A helical minibinder against threonylcarbamoyl-AMP synthase

This site on a Cellvibrionales threonylcarbamoyl-AMP synthase posed a mixed chemical problem. A helix and nearby strands offered hydrophobic side chains, but charged groups and polar loops lay among them, and covering one kind of surface risked stranding the other. The binding effects and structures described here, however plausible, are only predictions.

Target sequence: MDWMRHPDVIQAAKILREGGVVAVPTESVWGLSCDANNETAVRRLLTIKCRPESKGLILITDQIERLQPILETLPARTRLLIESSTVKHPVTCLVSHNGKVPKVILGDNKKVAVRVIKHPPARALCDHFGGLLVSTSANPNGQPPAKSNTEVRKYFSGLIDFFSPGGAGCAHNVSQIIDVASGDVIRPR

Starting binder, 91 residues: MSREERRRRRRRLRRELKILILAIYQVSIQLMDVIEELKEAMEEADDGDGEAEEEIEELMAKIVKAMKDLVALMLELVELIEEMKKEEKKQ

Predicted structure:
Amino acid sequence: MDWMRHPDVIQAAKILREGGVVAVPTESVWGLSCDANNETAVRRLLTIKCRPESKGLILITDQIERLQPILETLPARTRLLIESSTVKHPVTCLVSHNGKVPKVILGDNKKVAVRVIKHPPARALCDHFGGLLVSTSANPNGQPPAKSNTEVRKYFSGLIDFFSPGGAGCAHNVSQIIDVASGDVIRPR
Amino acid sequence: MSREERRRRRRRLRRELKILILAIYQVSIQLMDVIEELKEAMEEADDGDGEAEEEIEELMAKIVKAMKDLVALMLELVELIEEMKKEEKKQ
């Protein structure tokens, strides 16, 4: 499947640029995403999820270079760690930011959570969007994250603007979380 | 160098060691994942799937990149260990 040419990936990216909230298949579960630079979209996403702003959100991208405007300069070993995420073994990194991450995304956290997403349909979506997307698991508060098209549509039909094509990947668990400044593993594999 | 400066330097070196070991570990996982994908693509090509041939070339390029990254990290680790040994000898 050539996801870069898929009409519904292109449409999903257009909706994201217009400030929409889109369900996106990721490495293990479905997520909800919106334009990280659109505070209205981010607040609408939090409302749909009933998620407190204090918990913060993850930023996803197709390439680490899109993170450069919001991060402090990274040593090569840290860049490689962030880029090491795979479809089978996704990794989210907590990284020191340069003060330009919106508070609505950062929440009460001192570090921003970032992932270079490798799951092909989501990576193609990020590429077409051309910027940073917010991401959080696709579940109502207190419910398990959606793992299938049926589940995500059951949760969010009528509440969000689009469902990006594809399915969640084969990763066994949600991403590992690593603090790249301390070297601590916050959430194991 | 003062006692405080030596303590800060040792803590920094240990933190750098932790991060470097994690990076080596994660890039090794990345490499193993790509090798497994290549193995699967080669089996598909043997079964006559022509699209698998293009995938094989892409996966080989990813392997080369991951191996080069791993070598660079391993050389960084050698340098760090040597620096830590020199810091211990200043005791």
């Amino acid at each position: 499947m050539d996801w870069m040419r898929h009409p519904d990936v292109i449409q999903a990216a257009k909706i994201l640029r217009e400030g929409g909230v889109v369900a996106v298949p990721t490495e293990s579960v479905w997520g909800l995403s919106c334009d990280a630079n659109n505070e209205t979209a981010v607040r609408r996403l939090l409302t749909i999820k009933c998620r407190p702003e204090s918990k913060g959100l993850i930023l996803i991208t197709d390439q680490i270079e899109r993170l450069q405007p919001i991060l402090e300069t990274l040593p090569a070993r840290t860049r490689l760690l962030i880029e090491s995420s795979t479809v089978k073994h996704p990794v989210t990194c907590l990284v020191s930011h340069n003060g330009k991450v919106p508070k609505v995304i950062l929440g009460d956290n001192k570090k921003v959570a970032v992932r270079v997403i490798k799951h092909p349909p989501a990576r193609a979506l990020c590429d077409h969007f051309g910027g940073l997307l917010v991401s959080t698991s696709a579940n109502p508060n207190g419910q398990p994250p959606a793992k299938s098209n049926t589940e995500v549509r059951k949760y969010f039909s009528g509440l969000i603007d689009f469902f990006s094509p594809g399915g969640a990947g084969c990763a066994h668990n949600v991403s590992q979380i690593i603090d790249v400044a301390s070297g601590d593993v916050i959430r194991p594999r | 160098m003062s006692r405080e400066e030596r303590r800060r330097r040792r803590r920094r070196l240990r933190r750098e060691l932790k991060i470097l070991i994690l990076a080596i570990y994660q890039v090794s996982i990345q490499l193993m994942d790509v090798i497994e994908e290549l193995k699967e693509a080669m089996e598909e090509a043997d079964d006559g799937d022509g699209e698998a041939e293009e995938e094989i070339e892409e996966l080989m390029a990813k392997i080369v990149k991951a191996m080069k990254d791993l070598v660079a990290l391993m050389l960084e680790l050698v340098e760090l260990i040597e620096e830590m040994k020199k810091e211990e000898k200043k005791q």

The binder's first helix made most of the contacts, while its second lay against the target's Arg77 and Leu80. Every substitution was made in the binder, and each mutant was compared with the working design, the best up to that point.

Mutant 1. Glutamate 16 to aspartate, lysine 18 to glutamate and glutamate 76 to alanine weakened predicted binding. Asp16 gained a salt bridge to target Arg77, but position 76, on the second helix, lost its own. At position 18, attraction to target Asp184 became a meeting of like charges, a plausible further cost.

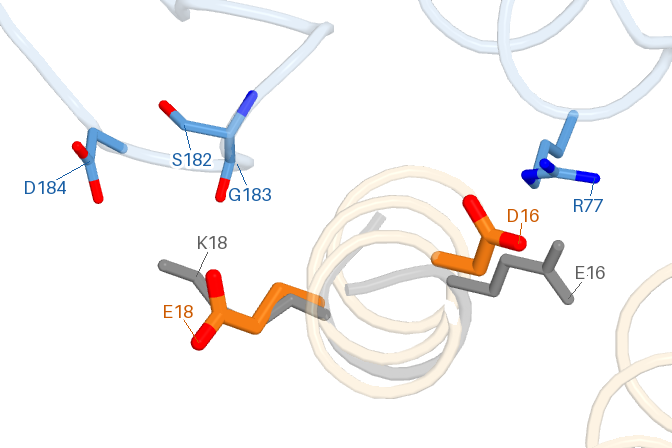
Lysine 18 to glutamate and glutamate 16 to aspartate near target Arg77 and Asp184, with old side chains gray, new ones orange and target residues blue. Here and below, any dashes link polar atoms that lie close in one sampled model; only those that persist from model to model count as bonds in the text.

Mutant 2. With isoleucine 19, alanine 23 and aspartate 33 all changed to arginine, the binder was expected to bind far worse. No reliable complex emerged. Positions 19 and 23 had faced target Arg77, so repulsion was plausible, and Asp33 had hydrogen-bonded to target Thr86 and His89.

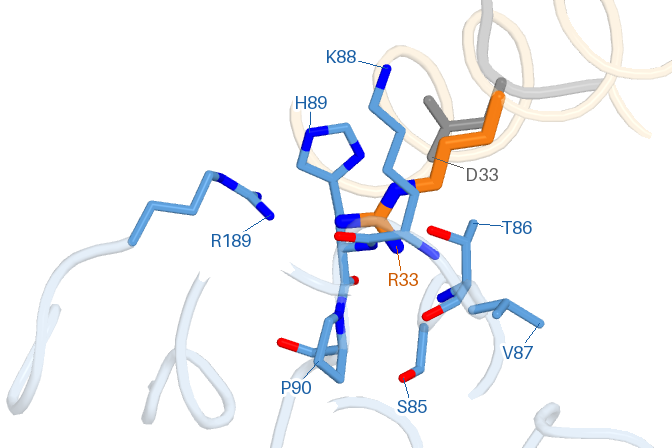
Aspartate 33 to arginine, overlaid on the earlier pose, near target Thr86 and His89.

Mutant 3. Leucine 22 to tryptophan, aspartate 33 to asparagine and aspartate 69 to tyrosine severely impaired modelled binding. The placement became uncertain. Leu22 had nestled against target Leu81 and Ile178, and Asp69 against target Leu80; aromatic rings may have been too bulky there.

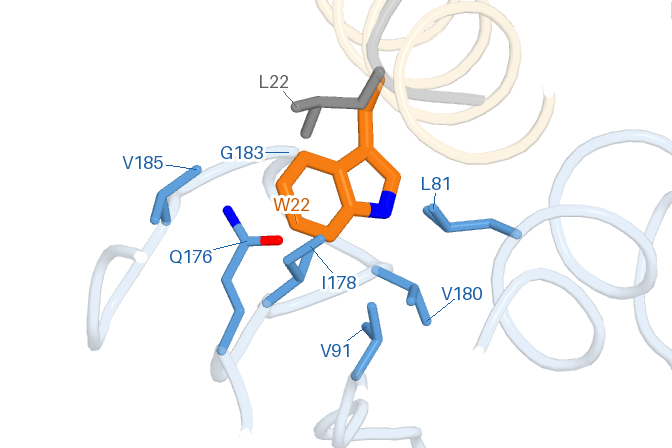
Leucine 22 to tryptophan, overlaid on the earlier pose, near target Leu81 and Ile178.

Mutant 4. Arginine 15 to asparagine and glutamine 30 to tryptophan rendered the binder more potent in the prediction. Position 15 still touched target Ser182. Trp30 gave up a hydrogen bond to the target's Glu83 backbone but laid a broader surface on its Thr86, while binder Gln26 traded a bond to target Gln176 for the Ser84 backbone. Either substitution could have been responsible, and both were kept.

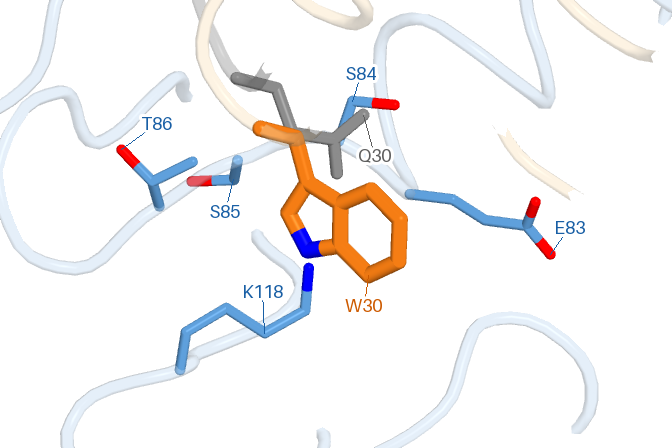
Glutamine 30 to tryptophan near target Glu83, Ser84 and Thr86.

Mutant 5. Asparagine 15 to valine, valine 27 to lysine and aspartate 33 to tyrosine gave a mutant predicted to bind much worse. It found no convincing position. Val27 and Asp33 had only grazed the target, near its Leu80 and Thr86 respectively, so larger replacements may have lacked room.

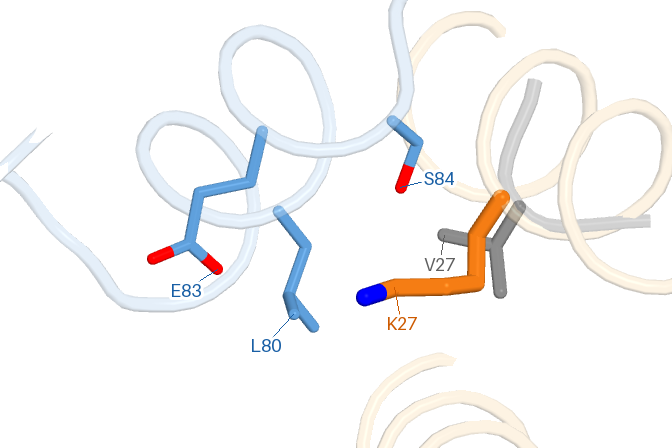
Valine 27 to lysine, overlaid on the earlier pose, near target Leu80 and Ser84.

Mutant 6. Tyrosine 25 to histidine, aspartate 69 to glutamate and glutamate 76 to methionine impaired computed binding. Position 25 still only brushed target Arg189. Met76 lay against target Arg77 without pairing its charge, and the longer Glu69 approached target Glu83, so electrostatics probably suffered.

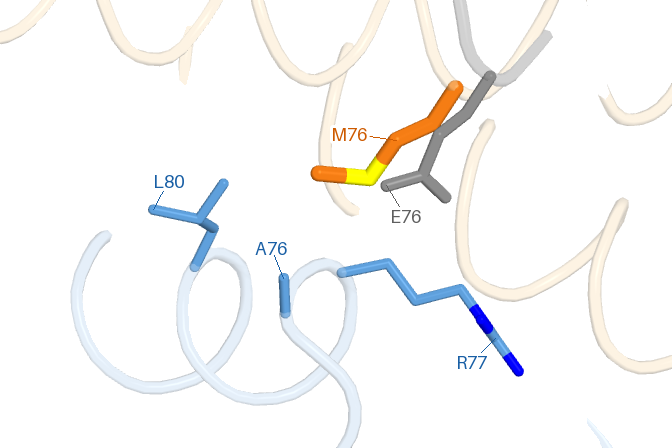
Glutamate 76 to methionine near target Arg77 and Leu80.

Mutant 7. Isoleucine 19 to tyrosine and tryptophan 30 to glutamate lowered predicted potency. Tyr19 hydrogen-bonded to the target's Arg77 backbone and reached Leu81, but left Val180 and Gly183, and neighbouring binder residues lost contacts too. The ring perhaps pushed the helix aside. Glu30 touched target Ser84 and Thr86, though with a smaller, charged side chain.

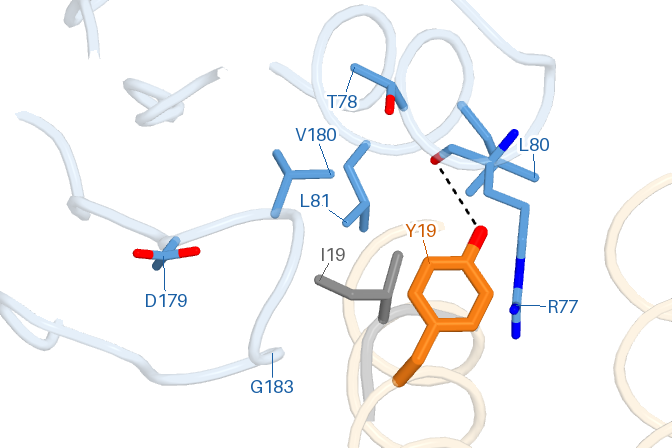
Isoleucine 19 to tyrosine near target Arg77, Leu81 and Val180.

Mutant 8. After leucine 22 to lysine, glutamine 26 to tyrosine and glutamate 76 to tryptophan, the binder was expected to bind far worse. No dependable pose remained. Gln26 had hydrogen-bonded to target Arg189 and the Ser84 and His89 backbones, a network tyrosine was unlikely to reproduce. Lys22 brought charge to a spot facing target Ile178, and Trp76 could form no salt bridge.

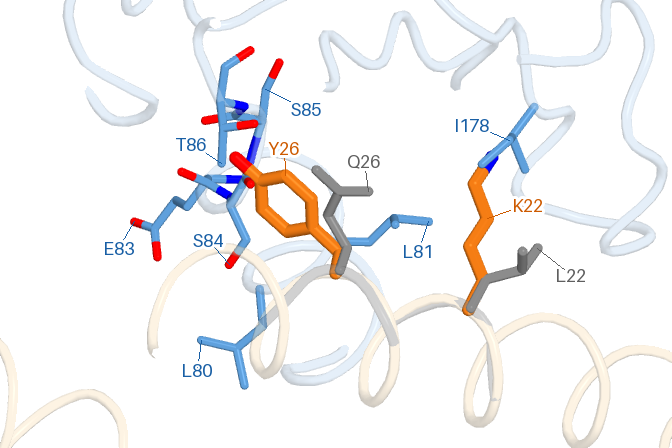
Glutamine 26 to tyrosine and leucine 22 to lysine, overlaid on the earlier pose, near target Ser84 and Ile178.

Mutant 9. Isoleucine 19 to valine, alanine 45 to tyrosine and alanine 72 to isoleucine improved modelled binding. Val19 held target Arg77 and Val180 while releasing Gly183. On the second helix, Ile72 reached target Leu80, which alanine had not, and Lys65 paired with target Glu83. Tyr45 stayed clear of the interface. Better hydrophobic fit seemed likely, and this became the working design.

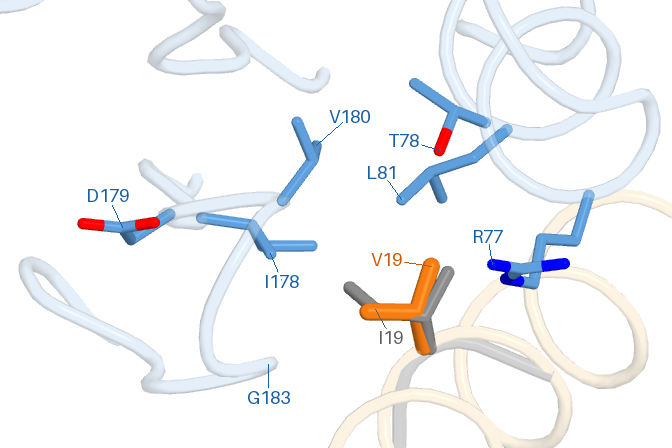
Isoleucine 19 to valine near target Arg77, Val180 and Gly183.

Mutant 10. Lysine 18 to histidine, valine 19 to isoleucine and valine 27 to alanine rendered the binder far less potent in the prediction. His18 exchanged a backbone hydrogen bond at target Ser182 for one at Gly183 and lost the Asp184 salt bridge, a likely cost. Ile19 regained target Gly183, Ala27 withdrew from target Leu80, and binder Leu22 lost target Val185.

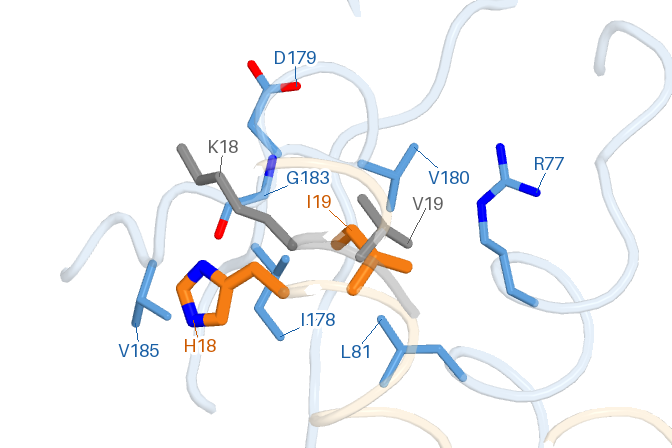
Valine 19 to isoleucine and lysine 18 to histidine near target Val180, Gly183 and Val185.

Mutant 11. Glutamate 16 to alanine, tyrosine 25 to glutamate and leucine 38 to tyrosine gave a mutant expected to bind better. Position 16 surrendered its salt bridge to target Arg77, which binder Glu76 still paired. Glu25 formed one with target Arg189, which tyrosine had scarcely reached, and position 38 remained off the interface. The acid may have been more useful at its new site. All three substitutions were carried forward.

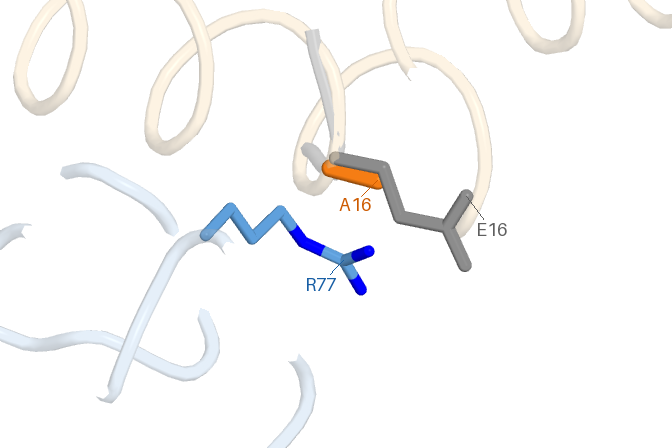
Glutamate 16 to alanine beside target Arg77.

Mutant 12. Isoleucine 29 to leucine, glutamate 76 to aspartate and glutamate 88 to alanine left computed binding essentially unchanged. Leu29 still rested on target His89, and the shorter Asp76 packed less against target Arg77 but kept the salt bridge. Binder position 88 made no lasting contact. The working design stayed.

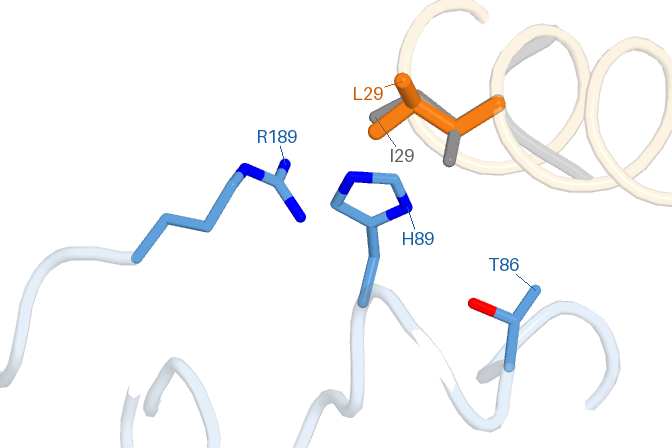
Isoleucine 29 to leucine near target Thr86, His89 and Arg189.

Mutant 13. Aspartate 47 to alanine, methionine 60 to lysine and methionine 67 to lysine made the binder neither more nor less potent in the prediction. All lay outside the interface. Binder Glu25 lost its bridge to target Arg189, cautioning against giving that pair much credit.

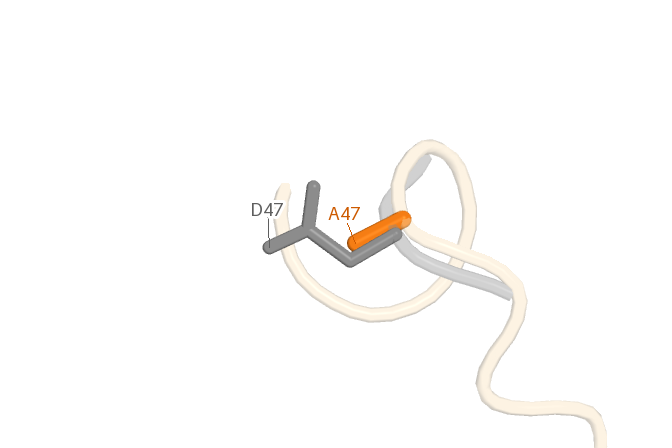
Aspartate 47 to alanine, with no target residue close enough to draw.

Mutant 14. With asparagine 15 to serine, valine 19 to alanine and leucine 20 to valine, the binder was expected to bind worse. Ser15 gained a hydrogen bond to the target's Ser182 backbone as binder Lys18 lost its own. Val20 kept target Arg77, but Ala19 hardly reached Arg77 or Val180, probably leaving that spot underfilled.

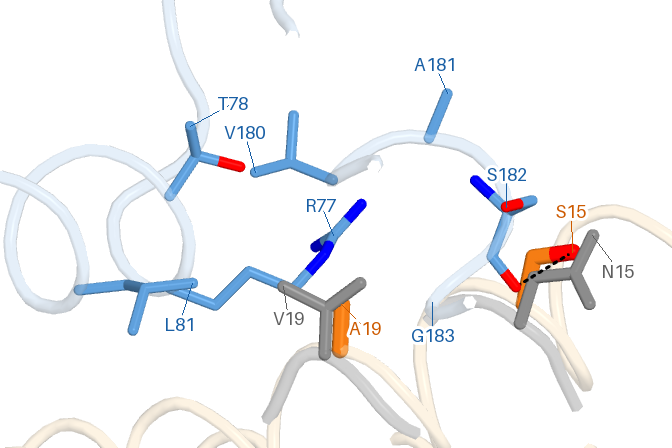
Valine 19 to alanine and asparagine 15 to serine near target Arg77, Val180 and Ser182.

Mutant 15. Leucine 20 to valine and glutamate 76 to aspartate left modelled binding about the same. Both shorter side chains still engaged target Arg77, by packing and by charge respectively. This made Val20 an unlikely sole cause of the previous decline.

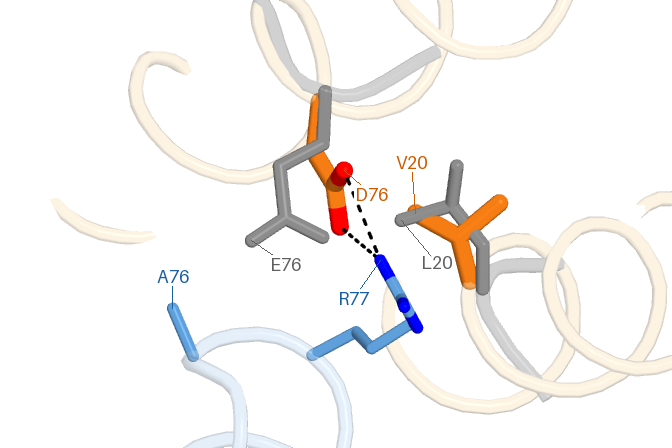
Glutamate 76 to aspartate and leucine 20 to valine beside target Arg77.

Mutant 16. Isoleucine 29 to leucine, methionine 42 to isoleucine and glutamate 76 to aspartate had little effect on predicted potency. The contact with target His89 and the bridge to target Arg77 both survived, and position 42 stayed away from the target.

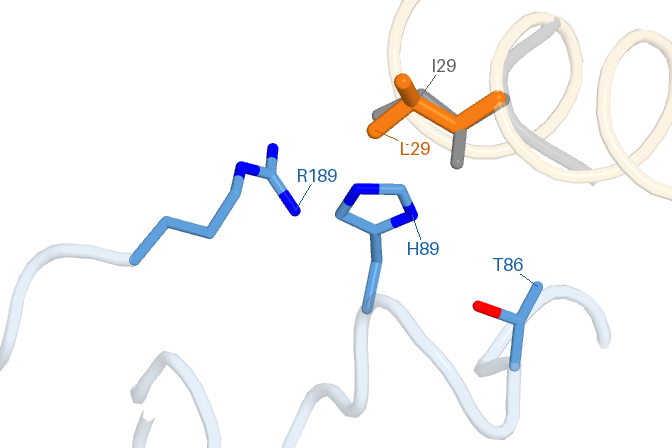
Isoleucine 29 to leucine beside target His89 and Thr86.

Mutant 17. Arginine 8 to glutamate and leucine 20 to valine gave a mutant expected to bind about as well. The charge reversal fell outside the interface. Val20 maintained contact with target Arg77, against which binder Ala16 now packed instead of Ala23.

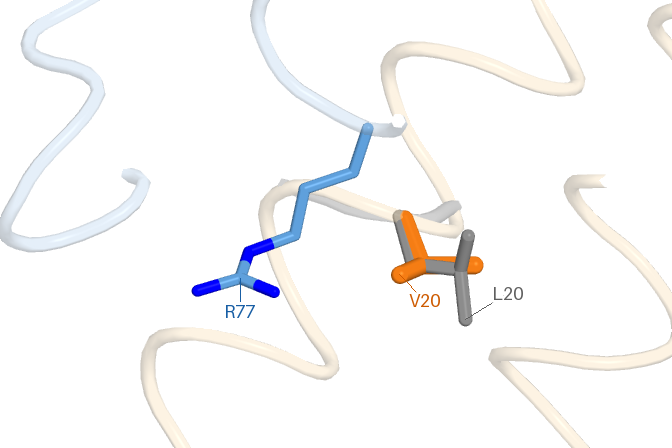
Leucine 20 to valine beside target Arg77.

Mutant 18. Isoleucine 21 to asparagine, valine 64 to alanine and glutamate 76 to aspartate left computed binding much as it was. Positions 21 and 64 had no persistent target contacts, and aspartate again supplied the negative charge for target Arg77.

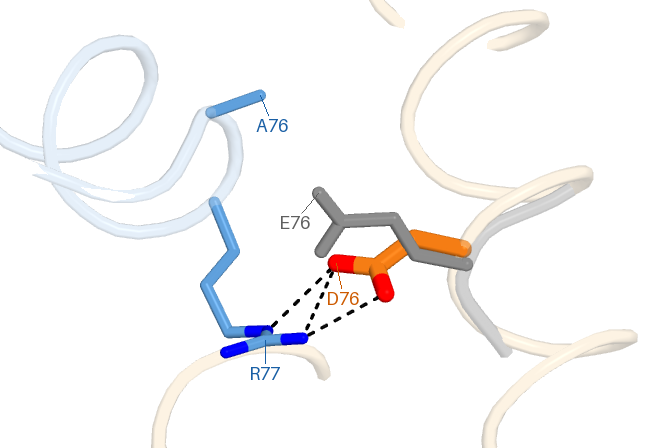
Glutamate 76 to aspartate near target Ala76 and Arg77.

The best design was mutant 11, which included the substitutions of mutants 4 and 9. It had a confidently modelled interface and was predicted to bind far better than the starting binder.

Final sequence: MSREERRRRRRRLRNALKVLILAIEQVSIWLMDVIEEYKEAMEEYDDGDGEAEEEIEELMAKIVKAMKDLVILMLELVELIEEMKKEEKKQ

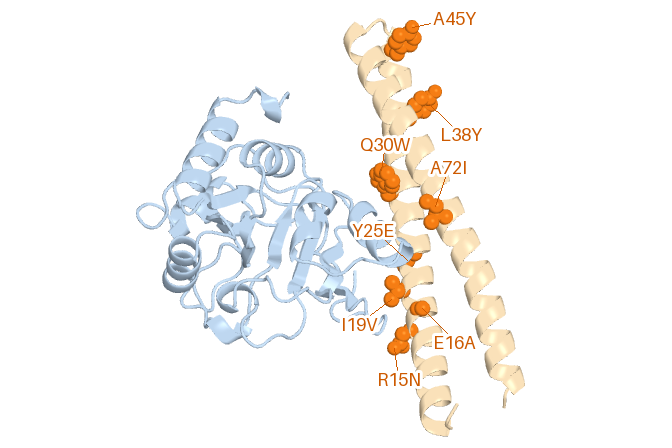
The final complex, target pale blue and binder pale orange, with side chains that differ from the start as orange spheres.

Since substitutions always came in groups, the preferences at single positions remained inferences. The predictions favored a hydrophobic face of moderate bulk: valine at binder position 19 against target Arg77 and Val180, leucine at 22 against Ile178 and Val185, and isoleucine at 72 with leucine at 73 over Leu80. Binder Trp30 covered target Ser84 and Thr86, while leucine or valine served at 20, and isoleucine or leucine at 29.

Around that face, they favored binder Lys18 for target Asp184, either acid at 76 for target Arg77, and binder Gln26 for its hydrogen-bond network. Binder Asp33 beside target Thr86 seemed worth keeping, since every mutant that replaced it lost its pose, whereas the case for Glu25 was weaker. The predictions argued against removing the charges at binder positions 18 and 76, placing like charges together, shrinking position 19 to alanine, or introducing large or charged side chains at 19, 22 and 27.